# Side-chain replacements in a minibinder against Theileria Mediator subunit 22

The starting design was a 68-residue, three-helix minibinder lying against a largely helical surface of its target, Mediator of RNA polymerase II transcription subunit 22 from Theileria. All structures and binding effects described here were computed, not measured in a laboratory.

Target sequence: MDFEEERVGIHRAINTHAKRIITSYYSVLESCQIDPQKDSLLCSQVENFQIKLHVDSFLHSCRSLYAIASDLSINSLLHSPEAEIEERKKREAEVAKNIHHLRNESKLMDDVISSISNS

Starting binder sequence: MSYLEVNIEAHEEIIEALEEIKRADPEISEQISQLISIPKAGLDYFENPDDPSLYREAIRKIREFLEQ

This is the structural model for those sequences.
Amino acid sequence: MDFEEERVGIHRAINTHAKRIITSYYSVLESCQIDPQKDSLLCSQVENFQIKLHVDSFLHSCRSLYAIASDLSINSLLHSPEAEIEERKKREAEVAKNIHHLRNESKLMDDVISSISNS
Amino acid sequence: MSYLEVNIEAHEEIIEALEEIKRADPEISEQISQLISIPKAGLDYFENPDDPSLYREAIRKIREFLEQ
């Protein structure tokens, strides 16, 4: 089935990008480990610039993942019979809940009328 | 701008970008939630840098994610 094969390919691409992002993040975290011995070198503008470069690279990777996920969401909405079935199920559940509320209101009205008649 | 402030702001930006992806695509929401937990652990470390267990927790989450 082309739809199922496409879904597997999509999740694999997302997972591959996520692993690349986390590997890059590991490098940032390892480089940025804080030394409790506060040295003026930890505040140097050069070191802060290098951190910003690593973070910018990480954010670029996140934006790439966002673009892939956004394209997949648009395609999924256009060709997803499961989403249509789920929406119908939600609508049917809402109707059933409304009917239940109406029956409860009718029962409460009958109880009030009975209470008044007995006094 | 301090080293801690740079890292805190960067992590907040990363987390917000990932939260936007999570909201945009329900089909991958679980995968993104697992991913988001990692920079959140890193943010905890930079907000409490005197606690080395927070650094080790962030590293543990990274290794677990990469090995699955």

The binder's first helix ran from target Cys32 and Ile51 past Phe58 to Tyr66, and the following loop reached target Ser73. Its second and third helices covered the stretch from target Ala18 to Ile34. Each round was compared with the reference, the best design so far, which was initially the starting design.

## Round 1: I14Y and Y45F

After I14Y and Y45F, the predicted interface was about as stable as before. In the binder's first helix, Ile14 had packed against target Phe58, and tyrosine also reached target Ile21, Cys62 and Leu65. In the second helix, Phe45 lacked the hydroxyl for Tyr45's hydrogen bond to the target Ile34 backbone and met target Leu29 instead. The pose shifted, gains may have offset losses, and neither replacement was kept.

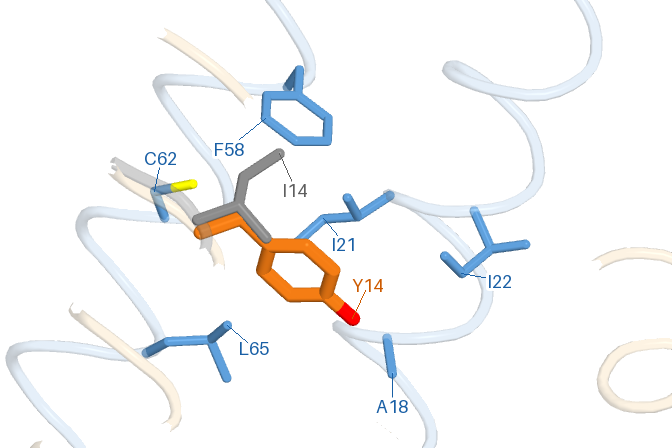
I14Y near target Ile21, Phe58, Cys62 and Leu65, with the old binder laid onto the new pose, the old side chain gray, the new one orange and target residues blue. The close-ups each come from a single predicted structure, whose polar contacts are dashed; the discussion ignores those that don't recur across predictions.

## Round 2: L35G and P39E

This round examined L35G and P39E, which diminished predicted binding. In the binder's second helix, Leu35 had rested on target Ile22, while Pro39 grazed target Tyr25. The variant had no reliable pose, so any explanation is tentative: glycine removes a hydrophobic side chain and tends to destabilize helices, and glutamate brings charge to a nonpolar surface. Both were discarded.

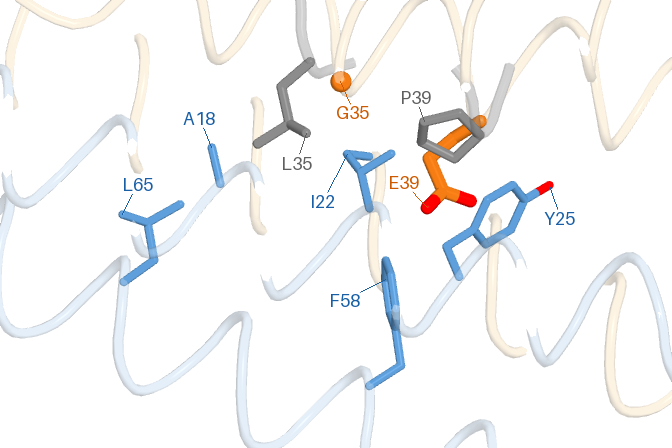
L35G and P39E, laid onto the earlier pose, near target Ala18, Ile22, Tyr25 and Phe58.

## Round 3: A10L

The A10L variant was predicted to bind about as tightly as the reference. Binder Ala10, in the first helix, touched target Val55, and leucine extended to target Ile51 as well. The extra nonpolar contact brought no evident benefit, and alanine stayed.

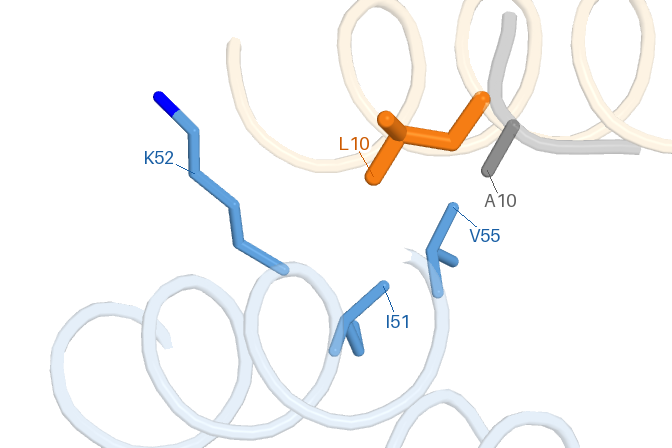
A10L beside target Ile51, Lys52 and Val55.

## Round 4: I14M

I14M gave what was predicted to be a far better binder than the reference. Where binder Ile14 had met only target Phe58, methionine lay against target Tyr25, Val28, Val55 and Phe58. Binder Leu18 also gained contact with target Ile21. The flexible, unbranched side chain probably fitted this hydrophobic pocket better than branched isoleucine or the rigid tyrosine, which had faced other residues. This design became the reference.

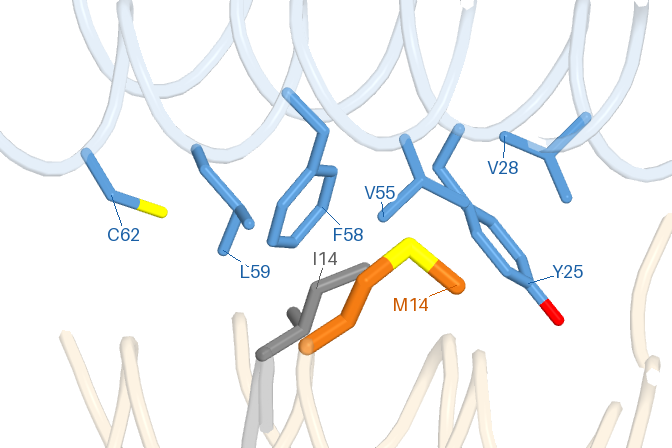
I14M among target Tyr25, Val28, Val55 and Phe58.

## Round 5: D25Y and E27D

With D25Y and E27D, predicted affinity declined. In the loop after the binder's first helix, Asp25 had touched target Ala69, and tyrosine spread over target Tyr66, Ala69, Ser70 and Ser73. Shortening binder Glu27 to aspartate removed its salt bridge to target Arg7 and left no steady contact. Either that loss or the bulky ring may have been responsible, and both replacements were dropped.

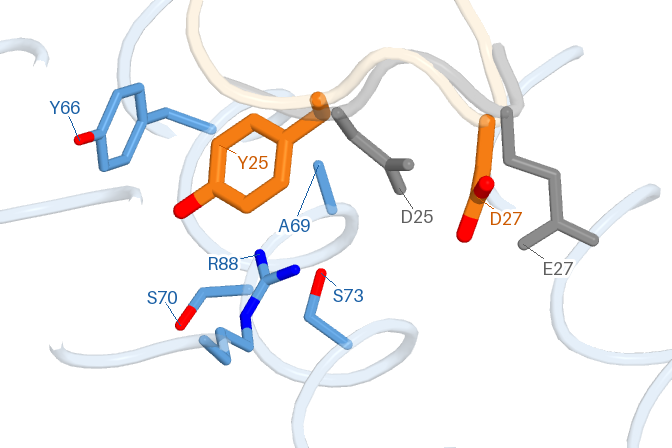
D25Y and E27D near target Tyr66, Ala69, Ser70 and Ser73, with the old binder laid onto the new pose.

## Round 6: Y3K

The modeled complex suggested that Y3K left binding about the same. Near the binder's amino terminus, Tyr3 had packed on target Cys32 and hydrogen-bonded to its backbone. Lysine kept the packing but exchanged the hydrogen bond for a salt bridge to target Glu47, apparently an even trade. The reference stood.

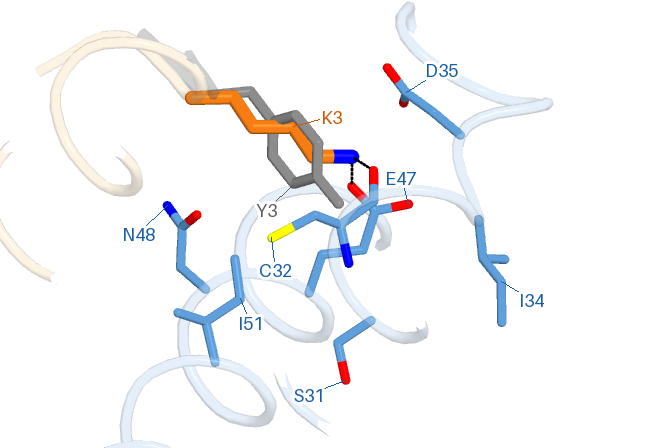
Y3K near target Cys32, Glu47 and Ile51.

## Round 7: D25Q and Q31I

After D25Q and Q31I, the modeled interface was more stable. Binder Gln25, longer than aspartate and uncharged, kept the contact with target Ala69, reached target Tyr66 and hydrogen-bonded to target Ser70. In the second helix, binder Gln31 had only brushed target His11 and Ile14, whereas isoleucine settled against target Asn15 and Ala18. Binder Ile28 also gained target Ile14 and Ala69, although some first-helix packing was lost. Either replacement could have helped, and both entered the new reference.

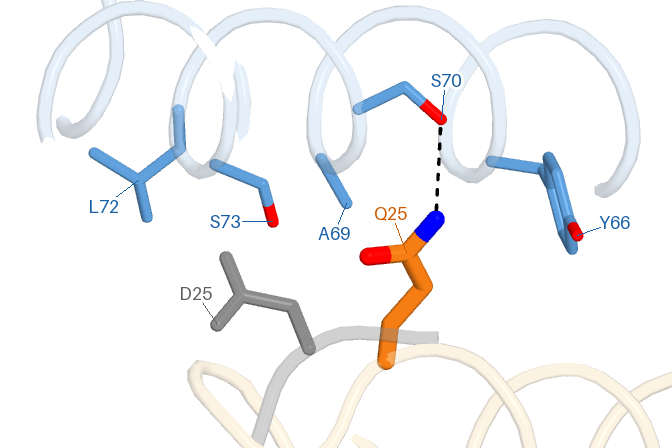
D25Q beside target Tyr66, Ala69 and Ser70.

## Round 8: I21L and E27N

The next pair, I21L and E27N, reduced computed binding. Late in the binder's first helix, leucine retained Ile21's contact with target Tyr66 but traded target Cys62 for Leu65. Binder Glu27, by now only skimming target Leu72, Ser73 and Ser76, gave way to an asparagine that hydrogen-bonded to target Ser73 and the Ala69 backbone. Altered hydrophobic packing may have outweighed these bonds. Neither replacement was retained.

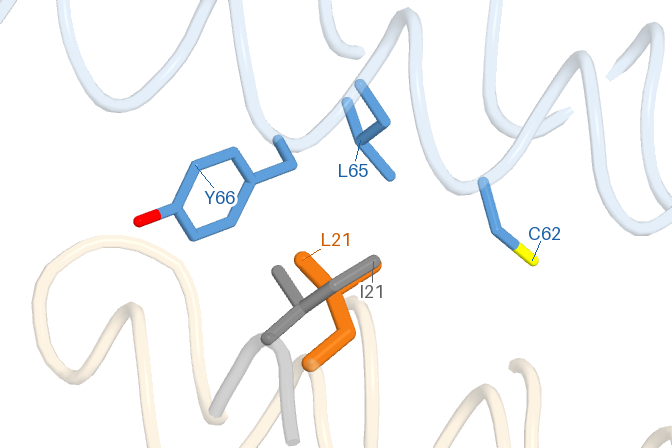
I21L against target Cys62, Leu65 and Tyr66.

## Round 9: Y3K and E27N

The variant carrying Y3K and E27N was expected to bind about as tightly as the reference. Binder Lys3 again paired with target Glu47, and its backbone partner was target Gln33 in place of Cys32. Binder Asn27 bonded to target Ser73. Because E27N appeared tolerable here, I21L was the likelier cause of the previous decline. The reference was unchanged.

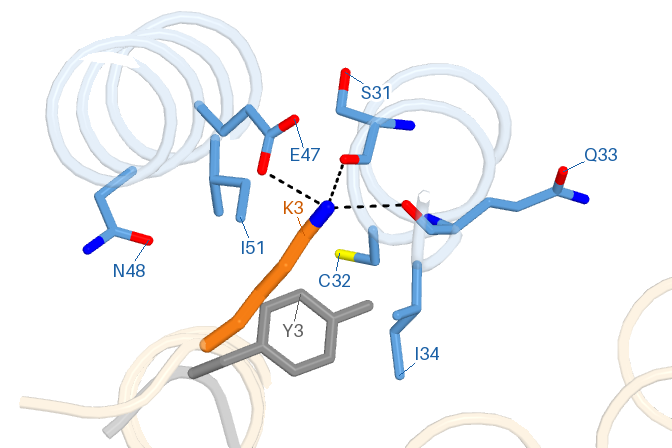
Y3K near target Cys32, Gln33 and Glu47.

## Round 10: Y55D and I59L

Y55D with I59L yielded a binder predicted to be on par with the reference. In the binder's third helix, Tyr55 had packed on target Leu29 and Gln33 and hydrogen-bonded to the latter, while aspartate made no lasting contact. Binder Leu59 kept isoleucine's contact with target Tyr26 and added target Leu29. Either leucine compensated or the tyrosine had contributed little. The pair was not adopted.

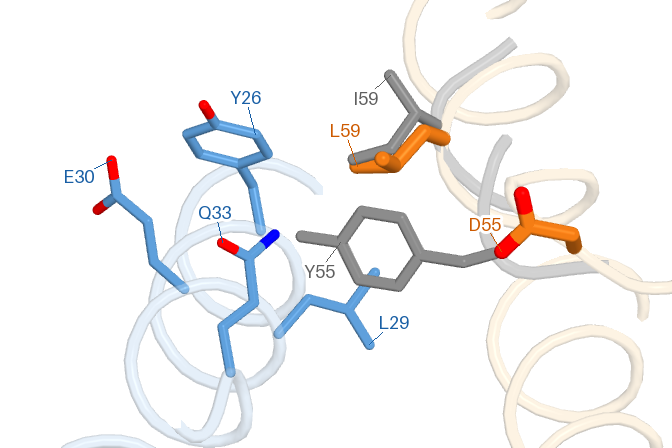
Y55D and I59L near target Tyr26, Leu29 and Gln33.

## Round 11: L35M

For the L35M variant, predicted affinity held steady. Binder Leu35 lay on target Ala18 and Ile22, and methionine additionally reached target Ile21 and Leu65. Leucine apparently served this nonpolar patch well enough already, and it remained.

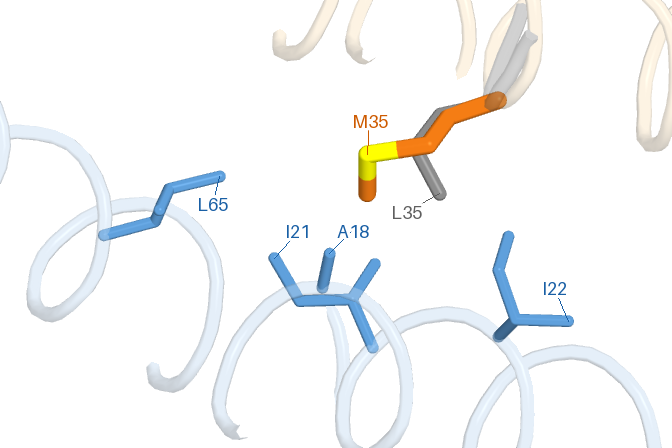
L35M among target Ala18, Ile21, Ile22 and Leu65.

## Round 12: Y3K and N7A

The modeled complex suggested that Y3K with N7A tightened binding. Binder Ala7 kept the contact that asparagine had made with target Cys32. Binder Lys3, unlike tyrosine, formed a salt bridge to target Glu47, hydrogen-bonded to the backbones of target Ser31 and Gln33, and packed on target Ile34 and Cys43 as well as Cys32. The binder's own backbone also bonded to a target loop, Met1 to Cys43 and Lys3 to Leu41.

Y3K had brought no gain in earlier rounds, so the smaller residue one helical turn away may have let this end of the binder settle closer. N7A was never tried alone, however. Both replacements passed into the new reference.

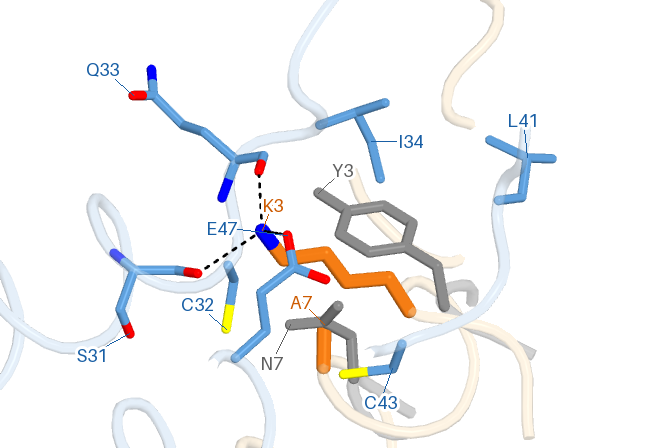
Y3K and N7A near target Ser31, Cys32, Gln33, Leu41, Cys43 and Glu47.

## Round 13: Q25H

After Q25H, the computed interface was about as stable as before. Histidine in the binder's loop preserved glutamine's packing on target Tyr66 and Ala69 and its hydrogen bond to target Ser70, against which it also packed. The two polar side chains seemed to fill the same role, and glutamine stayed.

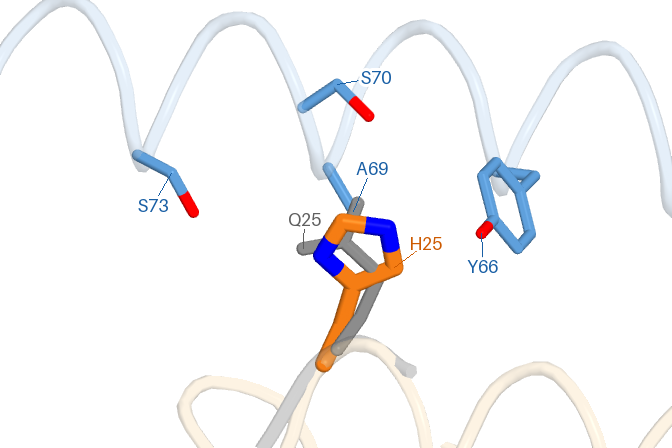
Q25H beside target Tyr66, Ala69 and Ser70.

## Round 14: A58M and L66E

This round introduced A58M and L66E, and predicted binding weakened. In the binder's third helix, Ala58 had scarcely reached target Leu29, whereas methionine packed on it and on target Tyr25. Binder Leu66 had lain against target Lys19 and Ile22, with a backbone hydrogen bond to Lys19, but glutamate only brushed them. The backbone bonds to the target loop also disappeared. A nearby lysine evidently did not ensure a salt bridge, and lost packing may have contributed to the decline. Both were rejected.

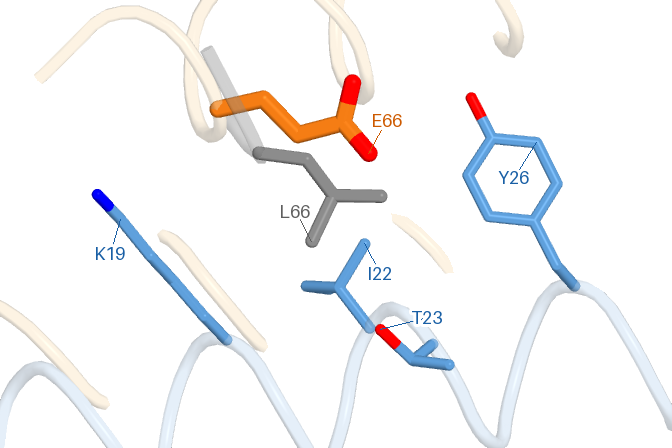
L66E near target Lys19, Ile22 and Tyr26.

## Round 15: P39L and F65Y

The variant with P39L and F65Y was predicted to bind about as tightly as the reference. Binder Leu39 added target Phe58 to proline's contact with target Tyr25, although binder Ile31 lost its packing. In the third helix, Tyr65 covered target Ala18, Lys19 and Ile22 just as phenylalanine had, suggesting that the shared ring was what counted. Neither was carried forward.

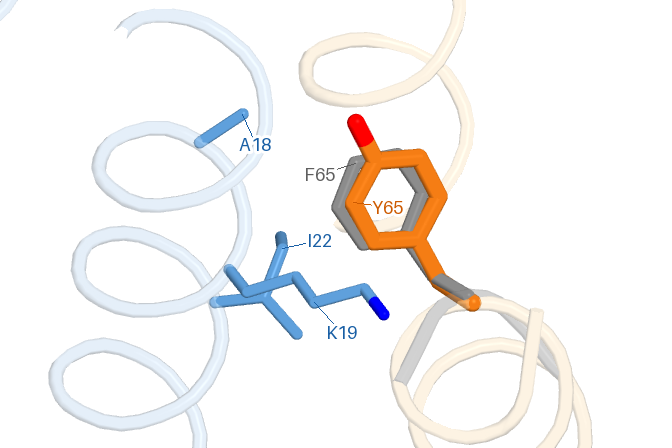
F65Y over target Ala18, Lys19 and Ile22.

## Round 16: G42A and F65M

G42A with F65M produced what was predicted to be a far poorer binder than the reference. In the binder's second helix, Ala42, like glycine, hardly touched target Tyr25. Binder Met65 held none of the aromatic ring's contacts with target Ala18, Lys19 and Ile22. The pose moved, and the backbone bonds to target Leu41 and Cys43 were lost. Removing the ring was a plausible cause, but an effect of alanine could not be excluded. Both were discarded.

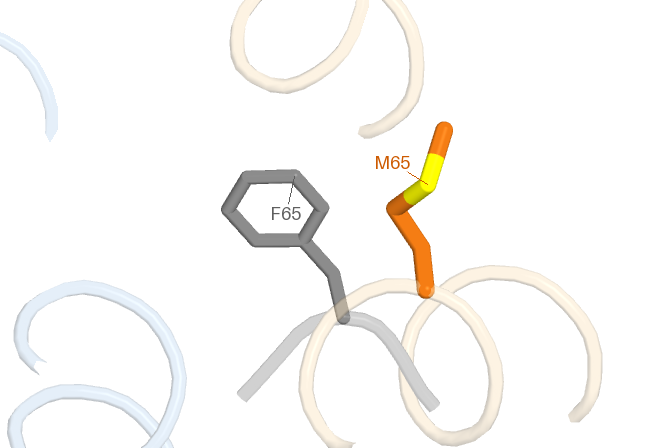
F65M, with the old binder laid onto the new pose and no target residue close enough to be drawn.

## Round 17: G42F and Q68E

With G42F and Q68E, predicted affinity fell sharply. Binder Phe42 packed on target Tyr25 and Leu29, where glycine had made almost no contact. At the binder's carboxyl terminus, glutamate lost the backbone hydrogen bond from Gln68 to target Lys19. Binder Lys3 also lost contacts with target Gln33, Ile34 and Glu47. Both variants at position 42 had fared much worse, hinting at little room for a side chain, though each carried a second replacement. The reference stood.

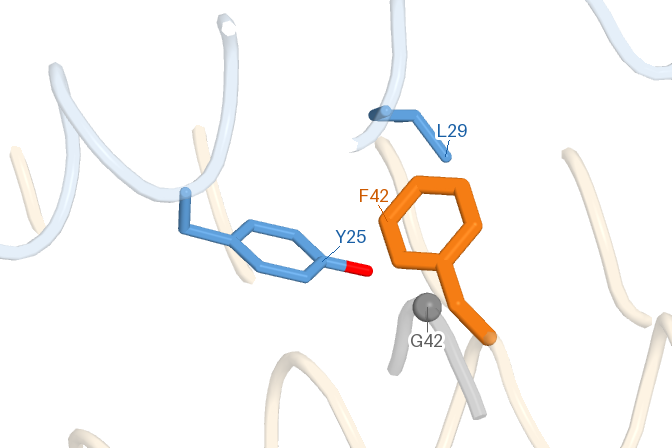
G42F against target Tyr25 and Leu29.

## Round 18: Q25H and P39V

The modeled complex suggested that Q25H with P39V made little difference to binding. Binder His25 again preserved the hydrogen bond to target Ser70. Binder Val39, like leucine earlier, reached target Phe58 as well as Tyr25, while binder Leu18 lost target Cys62. Position 39 thus seemed to tolerate several nonpolar side chains, and neither replacement was kept.

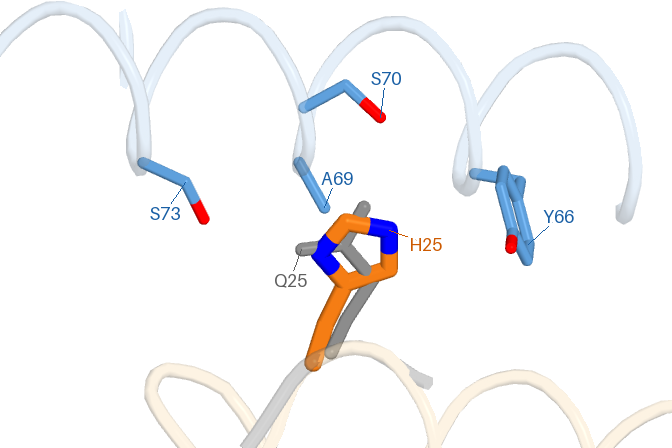
Q25H near target Tyr66, Ala69, Ser70 and Ser73.

## Round 19: F46I

After F46I, the predicted interface was roughly as stable as before. In the binder's second helix, Phe46 had spanned target Leu29 and Cys32, and isoleucine retained only Cys32. The amino terminus gave up its backbone bonds to target Leu41 and Cys43 but gained contacts with target Asn48 and Ile51, which may have compensated. Phenylalanine stayed.

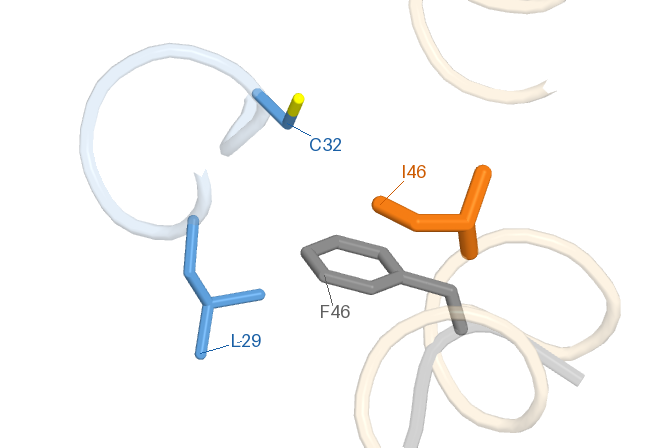
F46I near target Leu29 and Cys32.

## The final design

The best design was the reference from round 12, carrying Y3K, N7A, I14M, D25Q and Q31I. It was predicted to bind far better than the starting design, and its interface was modeled with confidence.

Final binder sequence: MSKLEVAIEAHEEMIEALEEIKRAQPEISEIISQLISIPKAGLDYFENPDDPSLYREAIRKIREFLEQ

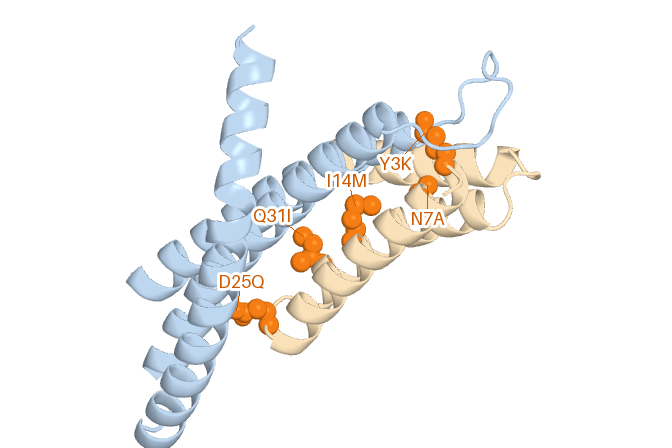
The whole final complex, with the target pale blue, the binder pale orange and the side chains that differ from the start as orange spheres.

## What this target wants from a binder

The predictions favored a hydrophobic center with well-placed polar contacts at its edges. The clearest preference was for flexible methionine at binder position 14, in the pocket formed by target Tyr25, Val28, Val55 and Phe58. Around target Ala18, Lys19 and Ile22, the predictions favored leucine or methionine at binder position 35, an aromatic ring at 65 and leucine at 66. Isoleucine appeared preferable at binder position 21, against target Cys62.

At one edge, glutamine or histidine at binder position 25 bonded to target Ser70, accompanied by isoleucine at 31 against target Ala18. At the other, lysine at binder position 3 paired with target Glu47, but predicted binding improved only when position 7 was also alanine.

Although the evidence came from paired replacements, the predictions argued against enlarging binder Gly42, removing the ring at 65, combining glycine at 35 with glutamate at 39, or combining tyrosine at 25 with aspartate at 27. Acidic replacements at 66 and 68, near target Lys19, also occurred only in designs predicted to bind more weakly. Extra contact alone, as at binder positions 10, 35 and 39, was not enough to improve predicted binding.